Antibody mutations against an Asticcacaulis DUF2141 protein

The target is a DUF2141 domain-containing protein from Asticcacaulis: MLSLAAAALMFAAQPGTVTVQFTSLTPDKGTVMVQLCEAAEFSTFTCRRRQGIAVKGNTVTATFDNIPAGRYAVTAFQDENNDGRLARNLMGVPTEPWAFSGKPEFLMGPPSFDSVAIDVPATGKSLSLKMQK

The starting antibody Fv, numbered sequentially along each chain: VH: EVQLQQSGAELVKPGASVKLSCTASGFTLTSYNMHWVKQRPEQGLEWIGRIYPANGKTKYDPKFQGKATITADTSSNSAYLQLSSLTSEDTAVYYCSREVSFSYFDYWGQGTLVTVSA VL: DIQMTQSPSSLSASLGGKVTITCKASQDIRGDLAWYQHKPGKGPRLLIHYVKYLEPGIPSRFSGSGSGRDYSFSISNLEPEDIATYYCLQLLNGDTFGGGTKLEIK

Predicted complex (target, then binder):
């Protein structure tokens, strides 16, 4: 159980900070485009807190500083061809890895903020998201 | 506050070239696809092309291949549209805009009028 | 290349009334469609993204719907400030505007 404790400590929260680890990326390809969204901006999917992180290996960590306590959503995709857009197949389904915080539901189009929101305390938040295809 | 400020009106002769600028404030250009759109007098909007400033990757409407060149300078937080071999058909207002998630344009510049006159 | 056919090209309506504008794509665009308002002397203004989602600050009297190739945009309870030209834009591939609809209030 020592390895589980070490992994938990690696992602320990820090005040005013949101840290998100993304796993199951396509190795060494493209850029993870990540956003930390407030409720008012989520429906546009254009959030002021954005980062692009070049992929080395199959895991990337994004850190957002100066984050007040509140409710936020994390959105991300791996832009494998570096065109700034999420790739889709002929059926409109994403073909690049993607992730949302929370428990996204897609039955009625894009997920709602409430379905993907996380609570960020003043003490900070750390989370790990497995990219989906 | 997000703003896109475009360069001033241009009066140019046929056969010349012109380079229009679009400077962003309130956000860092690097993270957003930037688009250029043409509107001829009393005509609709025509998409010209886009650039992803992080790596300079572009895409153009086939109608504008060879006519338009889109570039970006992340150090000045600006995107540019160069139009070559100008003709009267290039007389138009040119807009820059910012792409958001799902490929929509949420902020636009005020437009730059280019007039091509002998 | 994806063609967008927007109808009508112009229309005239009364204050307080309702208008509907349509866009038809040459192929399925899977809801990658936005609606813009354009007034002379200003840059276009995004009203609705992804078929039906209103931008912050846009009144609920604006609405959008549709799927596949066929999309609609409506303004209810028309106000004088709604005098403008309206465009659809598909962004699935090649980014194509509809031909525009000039709205006048009589």
């Amino acid at each position: 159980m020592l390895s589980l404790a070490a992994a938990a400590l690696m992602f320990a929260a820090q005040p005013g900070t949101v840290t998100v680890q993304f796993t199951s990326l396509t190795p060494d390809k493209g850029t993870v485009m990540v956003q930390l969204c407030e409720a008012a901006e989520f429906s546009t999917f254009t959030c002021r807190r954005r980062q692009g992180i070049a992929v080395k290996g199959n895991t990337v960590t994004a850190t957002f500083d100066n984050i007040p306590a509140g409710r936020y959503a994390v959105t991300a995709f791996q832009d494998e061809n570096n065109d700034g857009r999420l790739a889709r197949n002929l059926m409109g389904v994403p073909t690049e890895p993607w992730a949302f915080s929370g428990k996204p539901e897609f039955l009625m189009g894009p997920p709602s903020f409430d379905s993907v929101a996380i609570d960020v305390p003043a003490t900070g938040k750390s989370l790990s998201l497995k990219m989906q295809k | 506050e997000v703003q896109l400020q475009q360069s001033g009106a241009e009066l140019v002769k046929p056969g010349a070239s012109v380079k229009l600028s679009c400077t962003a404030s309130g956000f860092t250009l690097t993270s957003y696809n930037m688009h250029w759109v043409k509107q001829r007098p009393e005509q609709g909007l025509e998409w010209i092309g886009r650039i992803y400033p992080a790596n300079g990757k572009t895409k153009y409407d086939p109608k504008f291949q060879g006519k338009a060149t889109i570039t970006a300078d992340t150090s000045s937080n600006s995107a540019y549209l160069q139009l070559s071999s100008l003709t009267s058909e290039d007389t138009a207002v040119y807009y820059c805009s910012r792409e958001v998630s799902f490929s929509y344009f949420d902020y636009w510049g005020q437009g730059t009028l280019v007039t091509v006159s002998a | 290349d994806i063609q967008m056919t927007q109808s009508p090209s112009s229309l005239s309506a009364s204050l307080g009334g309702k208008v509907t504008i349509t866009c038809k794509a040459s192929q399925d665009i899977r809801g990658d469609l936005a609606w813009y308002q354009h007034k002379p002397g200003k840059g276009p203004r995004l009203l609705i993204h992804y078929v039906k989602y209103l931008e912050p600050g846009i009144p609920s009297r604006f609405s959008g719907s549709g799927s596949g190739r066929d999309y609609s945009f409506s303004i209810s309870n028309l106000e004088p400030e709604d005098i403008a030209t309206y465009y659809c834009l598909q962004l699935l591939n090649g980014d194509t505007f509809g031909g525009g609809t000039k709205l006048e209030i009589k």

All structures and binding changes here are computed rather than measured, and reflect how a model judges each variant's predicted interface.

1. What does heavy-chain Ser31Leu do to the starting design? Predicted affinity is far higher, and the variant becomes the parent sequence. Serine makes a hydrogen bond through its backbone to target Arg50. Leucine keeps that bond and also rests against target Met33, Arg50 and Gln51. Burying this extra nonpolar surface probably outweighs the lost contact between light-chain Arg30 and target Leu90.

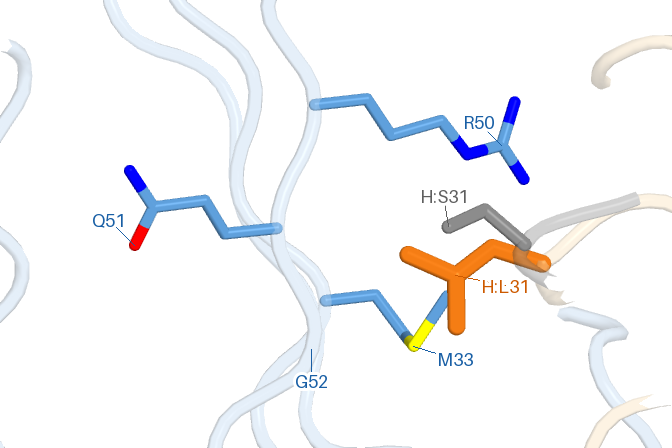
Heavy-chain Ser31Leu, with the old side chain in gray, the new one in orange, and target Met33, Arg50, Gln51 and Gly52 in blue. The close-ups each come from a single predicted structure, whose polar contacts are dashed; the text counts only contacts that most of the models share.

2. How does heavy-chain Tyr52Phe compare with the parent sequence? It is predicted to be neutral and is not kept. Both rings lie against target Asp83 and Gly84, and phenylalanine trades contact with target Asn82 for Met33. The tyrosine hydroxyl therefore seems dispensable.

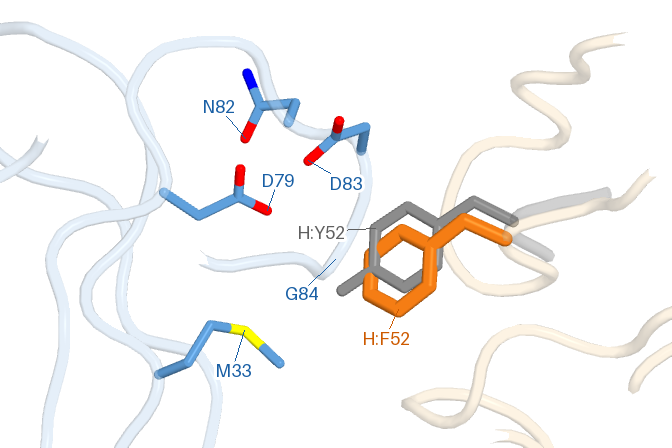
Heavy-chain Tyr52Phe beside target Met33, Asn82, Asp83 and Gly84.

3. Where does heavy-chain Tyr32Gly + Asn33Gln + Phe102Lys rank? It ranks far lower than the parent sequence. Beforehand, Tyr32 leans on target Arg50, Asn33 hydrogen-bonds to the backbone of target Asp83, and Phe102 meets target Phe45. The variant cannot be placed reliably on the target, so its contacts are unknown. Lost aromatic packing is a plausible cause, but the effects cannot be separated.

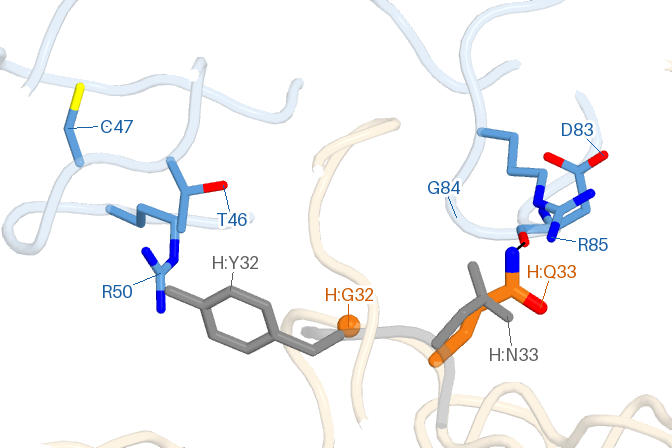
Heavy-chain Tyr32Gly + Asn33Gln with target Thr46, Arg50, Asp83 and Arg85.

4. What is the effect of heavy-chain Asn55Arg? The mutation is computed to be unfavorable. Asparagine hydrogen-bonds to the backbone of target Asn82, whereas arginine bonds to target Thr31 and Asn82 and lies along the latter. Elsewhere, light-chain Asp95 loses its salt bridge to target Arg85, which may cost more than the local contacts repay.

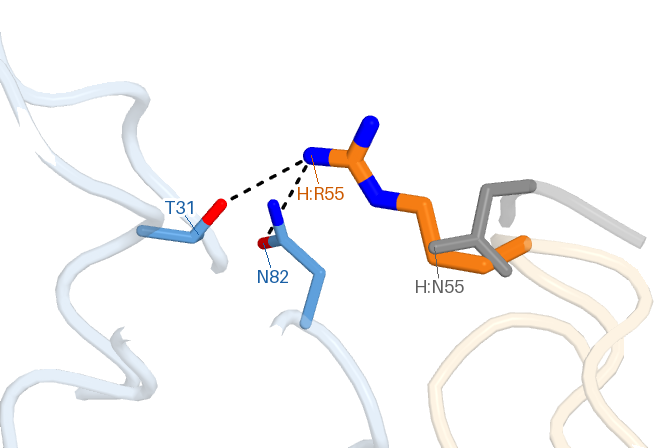
Heavy-chain Asn55Arg near target Thr31 and Asn82.

5. How does heavy-chain Tyr32Glu + light-chain Leu91Trp fare? It scores far below the parent sequence. Glutamate keeps tyrosine's contact with target Arg50 and adds a salt bridge, while tryptophan only grazes target Arg85, replacing a leucine with no stable contact. Heavy-chain Asn33 gains a hydrogen bond to the backbone of target Gly84. However, target Arg50 loses its bond to the heavy-chain Leu31 backbone and now sits near the likewise positive heavy-chain Arg98. Either this rearrangement or the bulky tryptophan could be responsible.

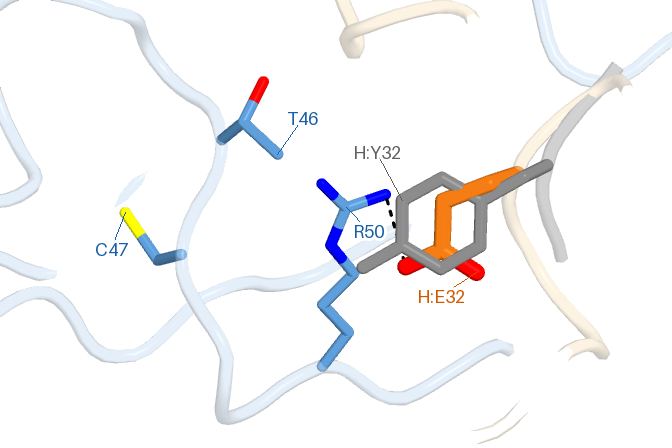
Heavy-chain Tyr32Glu with target Thr46, Cys47 and Arg50.

6. What follows from heavy-chain Leu31Asn + Arg98Tyr + Phe102Asp? The combination is predicted to be strongly deleterious. In the parent sequence, Leu31 nestles against target Met33, Arg50 and Gln51, Arg98 brushes target Thr46, and Phe102 contacts target Phe45. No dependable bound structure emerges for the variant. Polar replacements may suit those packing sites poorly, although no single mutation can be blamed.

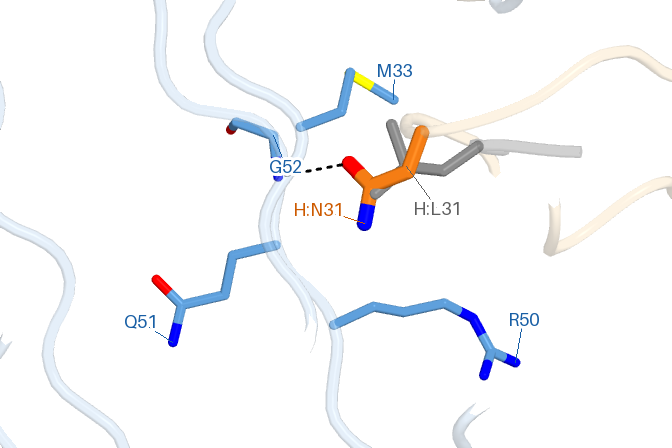
Heavy-chain Leu31Asn beside target Met33, Arg50 and Gln51.

7. How does predicted affinity respond to heavy-chain His35Glu + Glu99Met + light-chain Leu91Phe? It is lower. Glu99 packs and forms a salt bridge with target Arg85, which methionine scarcely reaches, and Glu35 loses histidine's faint contact with it. The light-chain Asp95 bridge to that arginine also disappears, as does heavy-chain Leu31 packing against target Met33 and Gln51.

   In return, the light-chain Phe91 backbone bonds to target Arg88, heavy-chain Asn33 meets target Arg85, and heavy-chain Ser101 reaches target Arg50 and Phe77. These gains apparently cannot replace the lost charge pairing and packing.

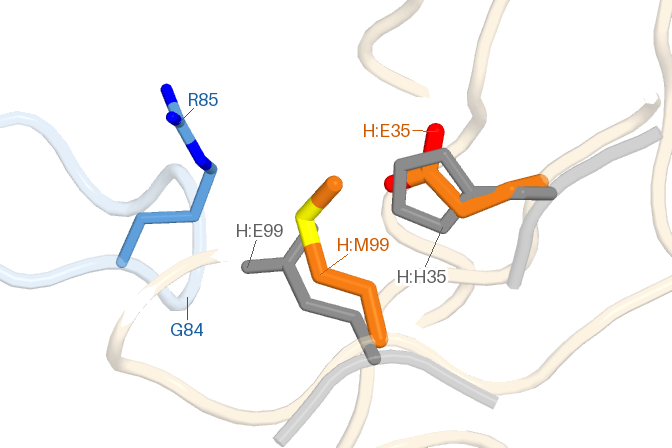
Heavy-chain His35Glu + Glu99Met near target Gly84 and Arg85.

8. What happens with heavy-chain Tyr52Phe + Lys57Asn + light-chain Arg30Gly? The variant ranks higher, and all three mutations enter the parent sequence. Phe52 again exchanges target Asn82 for Met33. Asn57 rests on target Asp83, replacing lysine's hydrogen bond to the backbone of target Asn81. Gly30 gives up arginine's packing against target Met91 and Gly92 and only skims target Leu90. Since Tyr52Phe alone is neutral, the gain probably involves one or both of the other mutations.

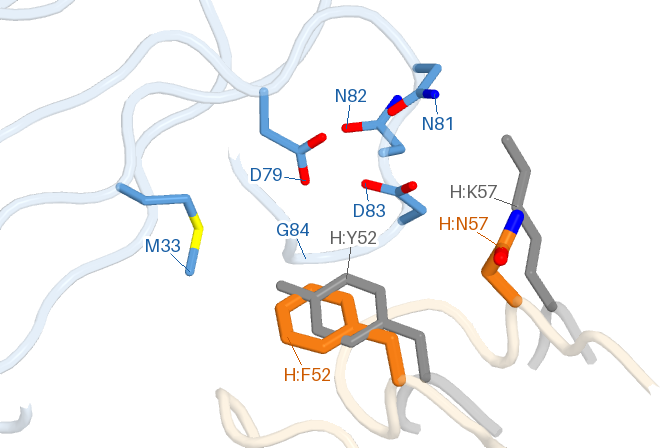
Heavy-chain Tyr52Phe + Lys57Asn with target Met33, Asn81, Asn82 and Asp83.

9. Where does heavy-chain His35Asn + light-chain Tyr50Leu stand? It scores about level with the parent sequence, which is retained. Asparagine, like histidine, makes only marginal contact with target Arg85, and leucine loses tyrosine's light touch on target Pro110. Heavy-chain Asn57 gains a hydrogen bond to the backbone of target Asn82. Both mutated positions appear peripheral to the interface.

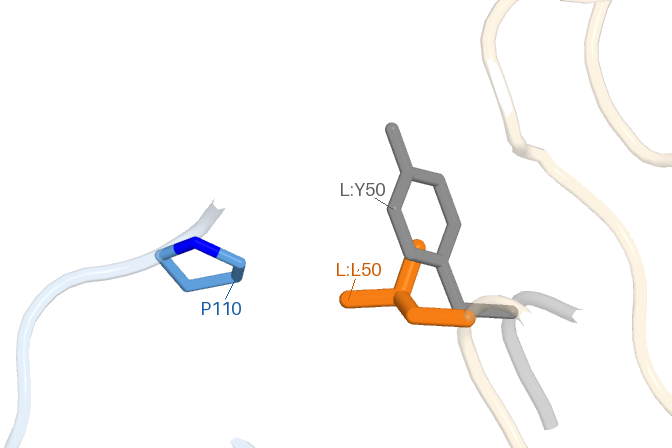
Light-chain Tyr50Leu beside target Pro110.

10. What does light-chain Val51Ala do? Predicted affinity is essentially unchanged, and valine stays. Neither residue holds a consistent contact with the target, which probably explains why shortening the side chain matters so little.

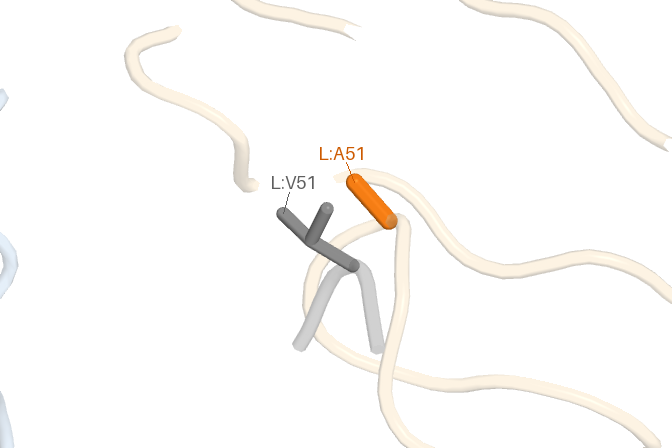
Light-chain Val51Ala, with no target residue close enough to be drawn.

11. How does light-chain Gly30Arg fare? It scores below the parent sequence. Glycine hardly reaches target Leu90, while the restored arginine lies against target Met91 and hydrogen-bonds to its backbone. Light-chain Tyr50 also gains contact with target Gly109. These added contacts do not explain the decline, but the isolated reversal suggests that glycine contributes to the gain in trial 8.

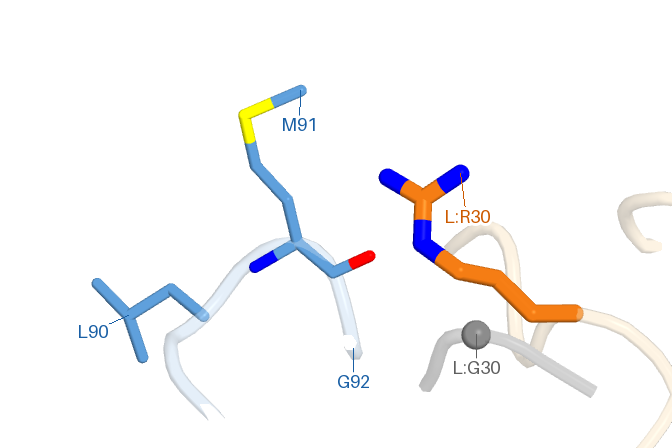
Light-chain Gly30Arg with target Leu90, Met91 and Gly92.

12. What is predicted for heavy-chain Phe52Asn? The mutation is computed to be unfavorable. Phenylalanine covers target Met33, Asp83 and Gly84, whereas asparagine offers a hydrogen bond to the backbone of target Asn82. Heavy-chain Leu31 and Tyr32 also lose their respective contacts with target Met33 and Thr46. Because tyrosine and phenylalanine perform alike here, a broad aromatic face seems to be what counts.

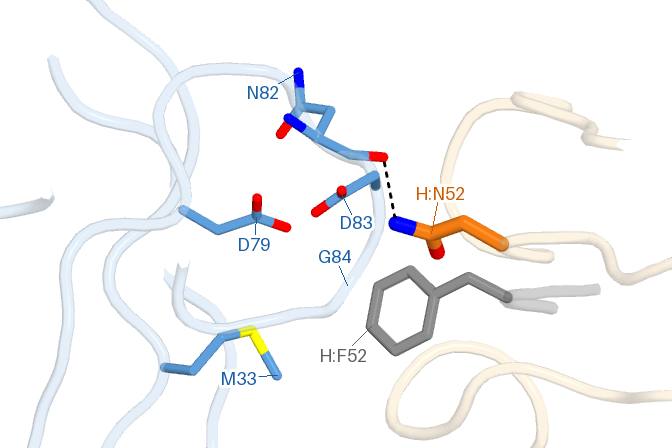
Heavy-chain Phe52Asn near target Met33, Asn82, Asp83 and Gly84.

13. How does heavy-chain Asn33Tyr + Phe102His compare? Its predicted affinity is far lower. The mutations replace the asparagine that bonds to the backbone of target Asp83 and the ring that meets target Phe45, and the resulting complex is too uncertain to interpret. Tyrosine may be too large for its site, histidine too polar for its own, or both.

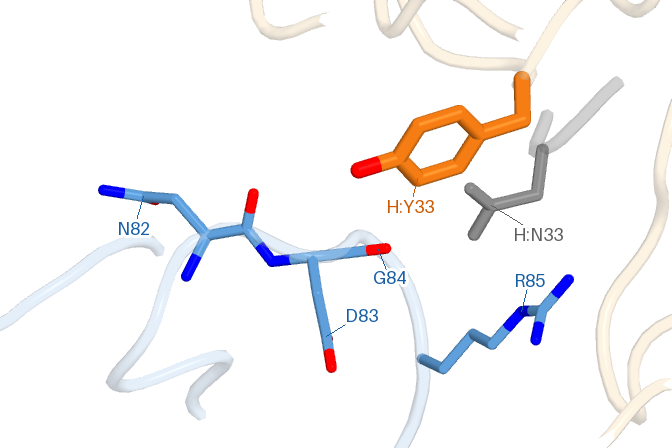
Heavy-chain Asn33Tyr beside target Asn82, Asp83, Gly84 and Arg85.

14. What comes of heavy-chain Ala54Leu + light-chain Leu92Tyr? The pair is predicted to be beneficial and joins the parent sequence. Ala54 has no lasting target contact, and its replacement just reaches target Thr31. Leu92 only brushes target Asn89 and Leu90, whereas tyrosine settles against Leu90. Better coverage of that hydrophobic side chain is a plausible reason, though neither mutation is tested alone.

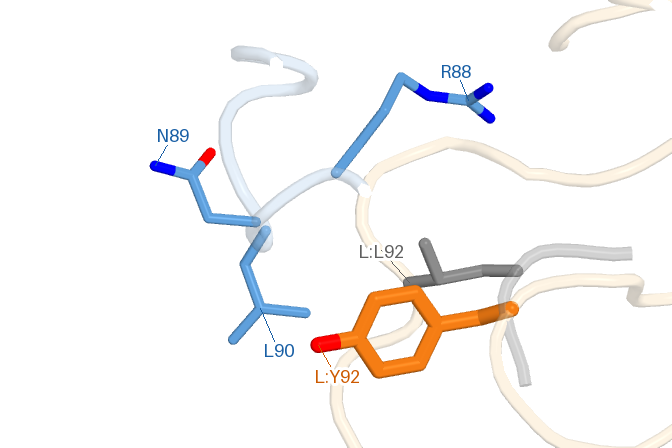
Light-chain Leu92Tyr with target Arg88, Asn89 and Leu90.

15. What is the outcome of heavy-chain Asn33Phe + Arg50Lys? It ranks far lower than the parent sequence. Asn33 normally bonds to the backbone of target Asp83, and heavy-chain Arg50 lies against target Arg85 despite their shared charge. The variant has no trustworthy binding orientation. A phenylalanine side chain cannot make that hydrogen bond, and lysine keeps the positive charge without arginine's flat end group, so either could contribute.

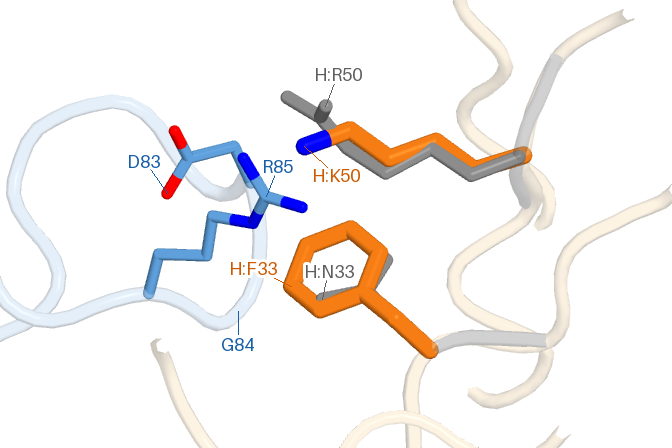
Heavy-chain Asn33Phe + Arg50Lys, laid onto the earlier design's pose, with target Asp83, Gly84 and Arg85.

16. Where does heavy-chain Tyr32Phe + Phe105Tyr rank? It ranks about the same as the parent sequence and is not carried forward. Either ring at position 32 rests on target Thr46 and Arg50, and neither residue at 105 steadily engages the target. The packing at 32 appears to need no hydroxyl.

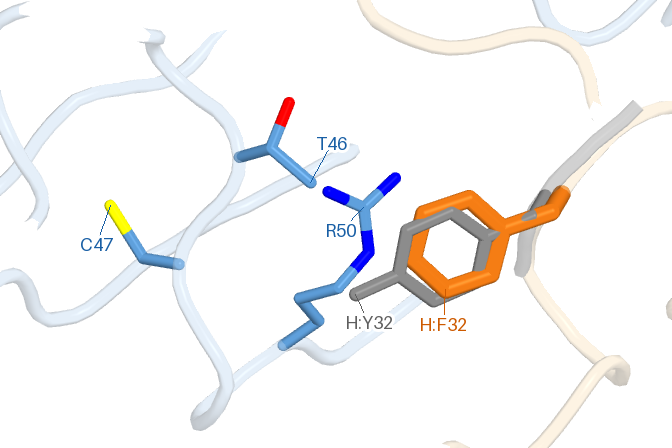
Heavy-chain Tyr32Phe near target Thr46, Cys47 and Arg50.

The best design overall comes from trial 14 and ranks far higher than the start. It carries heavy-chain Ser31Leu + Tyr52Phe + Ala54Leu + Lys57Asn and light-chain Arg30Gly + Leu92Tyr, and its interface is predicted with confidence.

Its sequence: VH: EVQLQQSGAELVKPGASVKLSCTASGFTLTLYNMHWVKQRPEQGLEWIGRIFPLNGNTKYDPKFQGKATITADTSSNSAYLQLSSLTSEDTAVYYCSREVSFSYFDYWGQGTLVTVSA VL: DIQMTQSPSSLSASLGGKVTITCKASQDIGGDLAWYQHKPGKGPRLLIHYVKYLEPGIPSRFSGSGSGRDYSFSISNLEPEDIATYYCLQLYNGDTFGGGTKLEIK

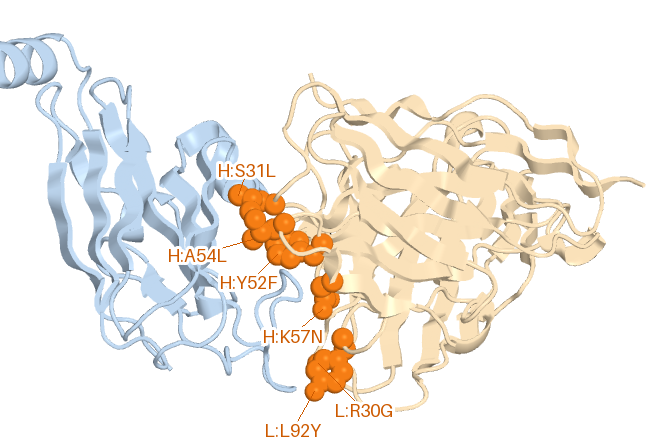
The whole final complex, with the target in pale blue, the binder in pale orange, and side chains that differ from the start as orange spheres.

Against this target, the predictions favor nonpolar packing combined with well-placed polar contacts. The clearest gain comes from leucine at heavy-chain 31, facing target Met33, Arg50 and Gln51. Aromatic rings suit heavy-chain 52, over target Asp83 and Gly84, and apparently heavy-chain 32, beside target Thr46 and Arg50. Tyrosine or phenylalanine serves at either. Heavy-chain Phe102 against target Phe45 and light-chain Tyr92 against target Leu90 also look favorable, though that evidence comes from combined mutations.

Among polar contacts, the predictions favor compact asparagines at heavy-chain 33 and 55, which bond to the target backbone at Asp83 and Asn82. Acidic side chains meet the target's arginines: heavy-chain Glu99 and light-chain Asp95 pair with target Arg85, and light-chain Asp32, never varied here, pairs with target Arg88. At light-chain 30, glycine is preferred to arginine.

The predictions also disfavor arginine at heavy-chain 55, asparagine at heavy-chain 52, and changes that strip salt bridges from target Arg85. Replacing heavy-chain Asn33 or Phe102 looks especially risky, since every combination that does so ranks far lower. A new hydrogen bond or salt bridge is not enough to raise predicted affinity, and should be weighed against what the rest of the interface loses.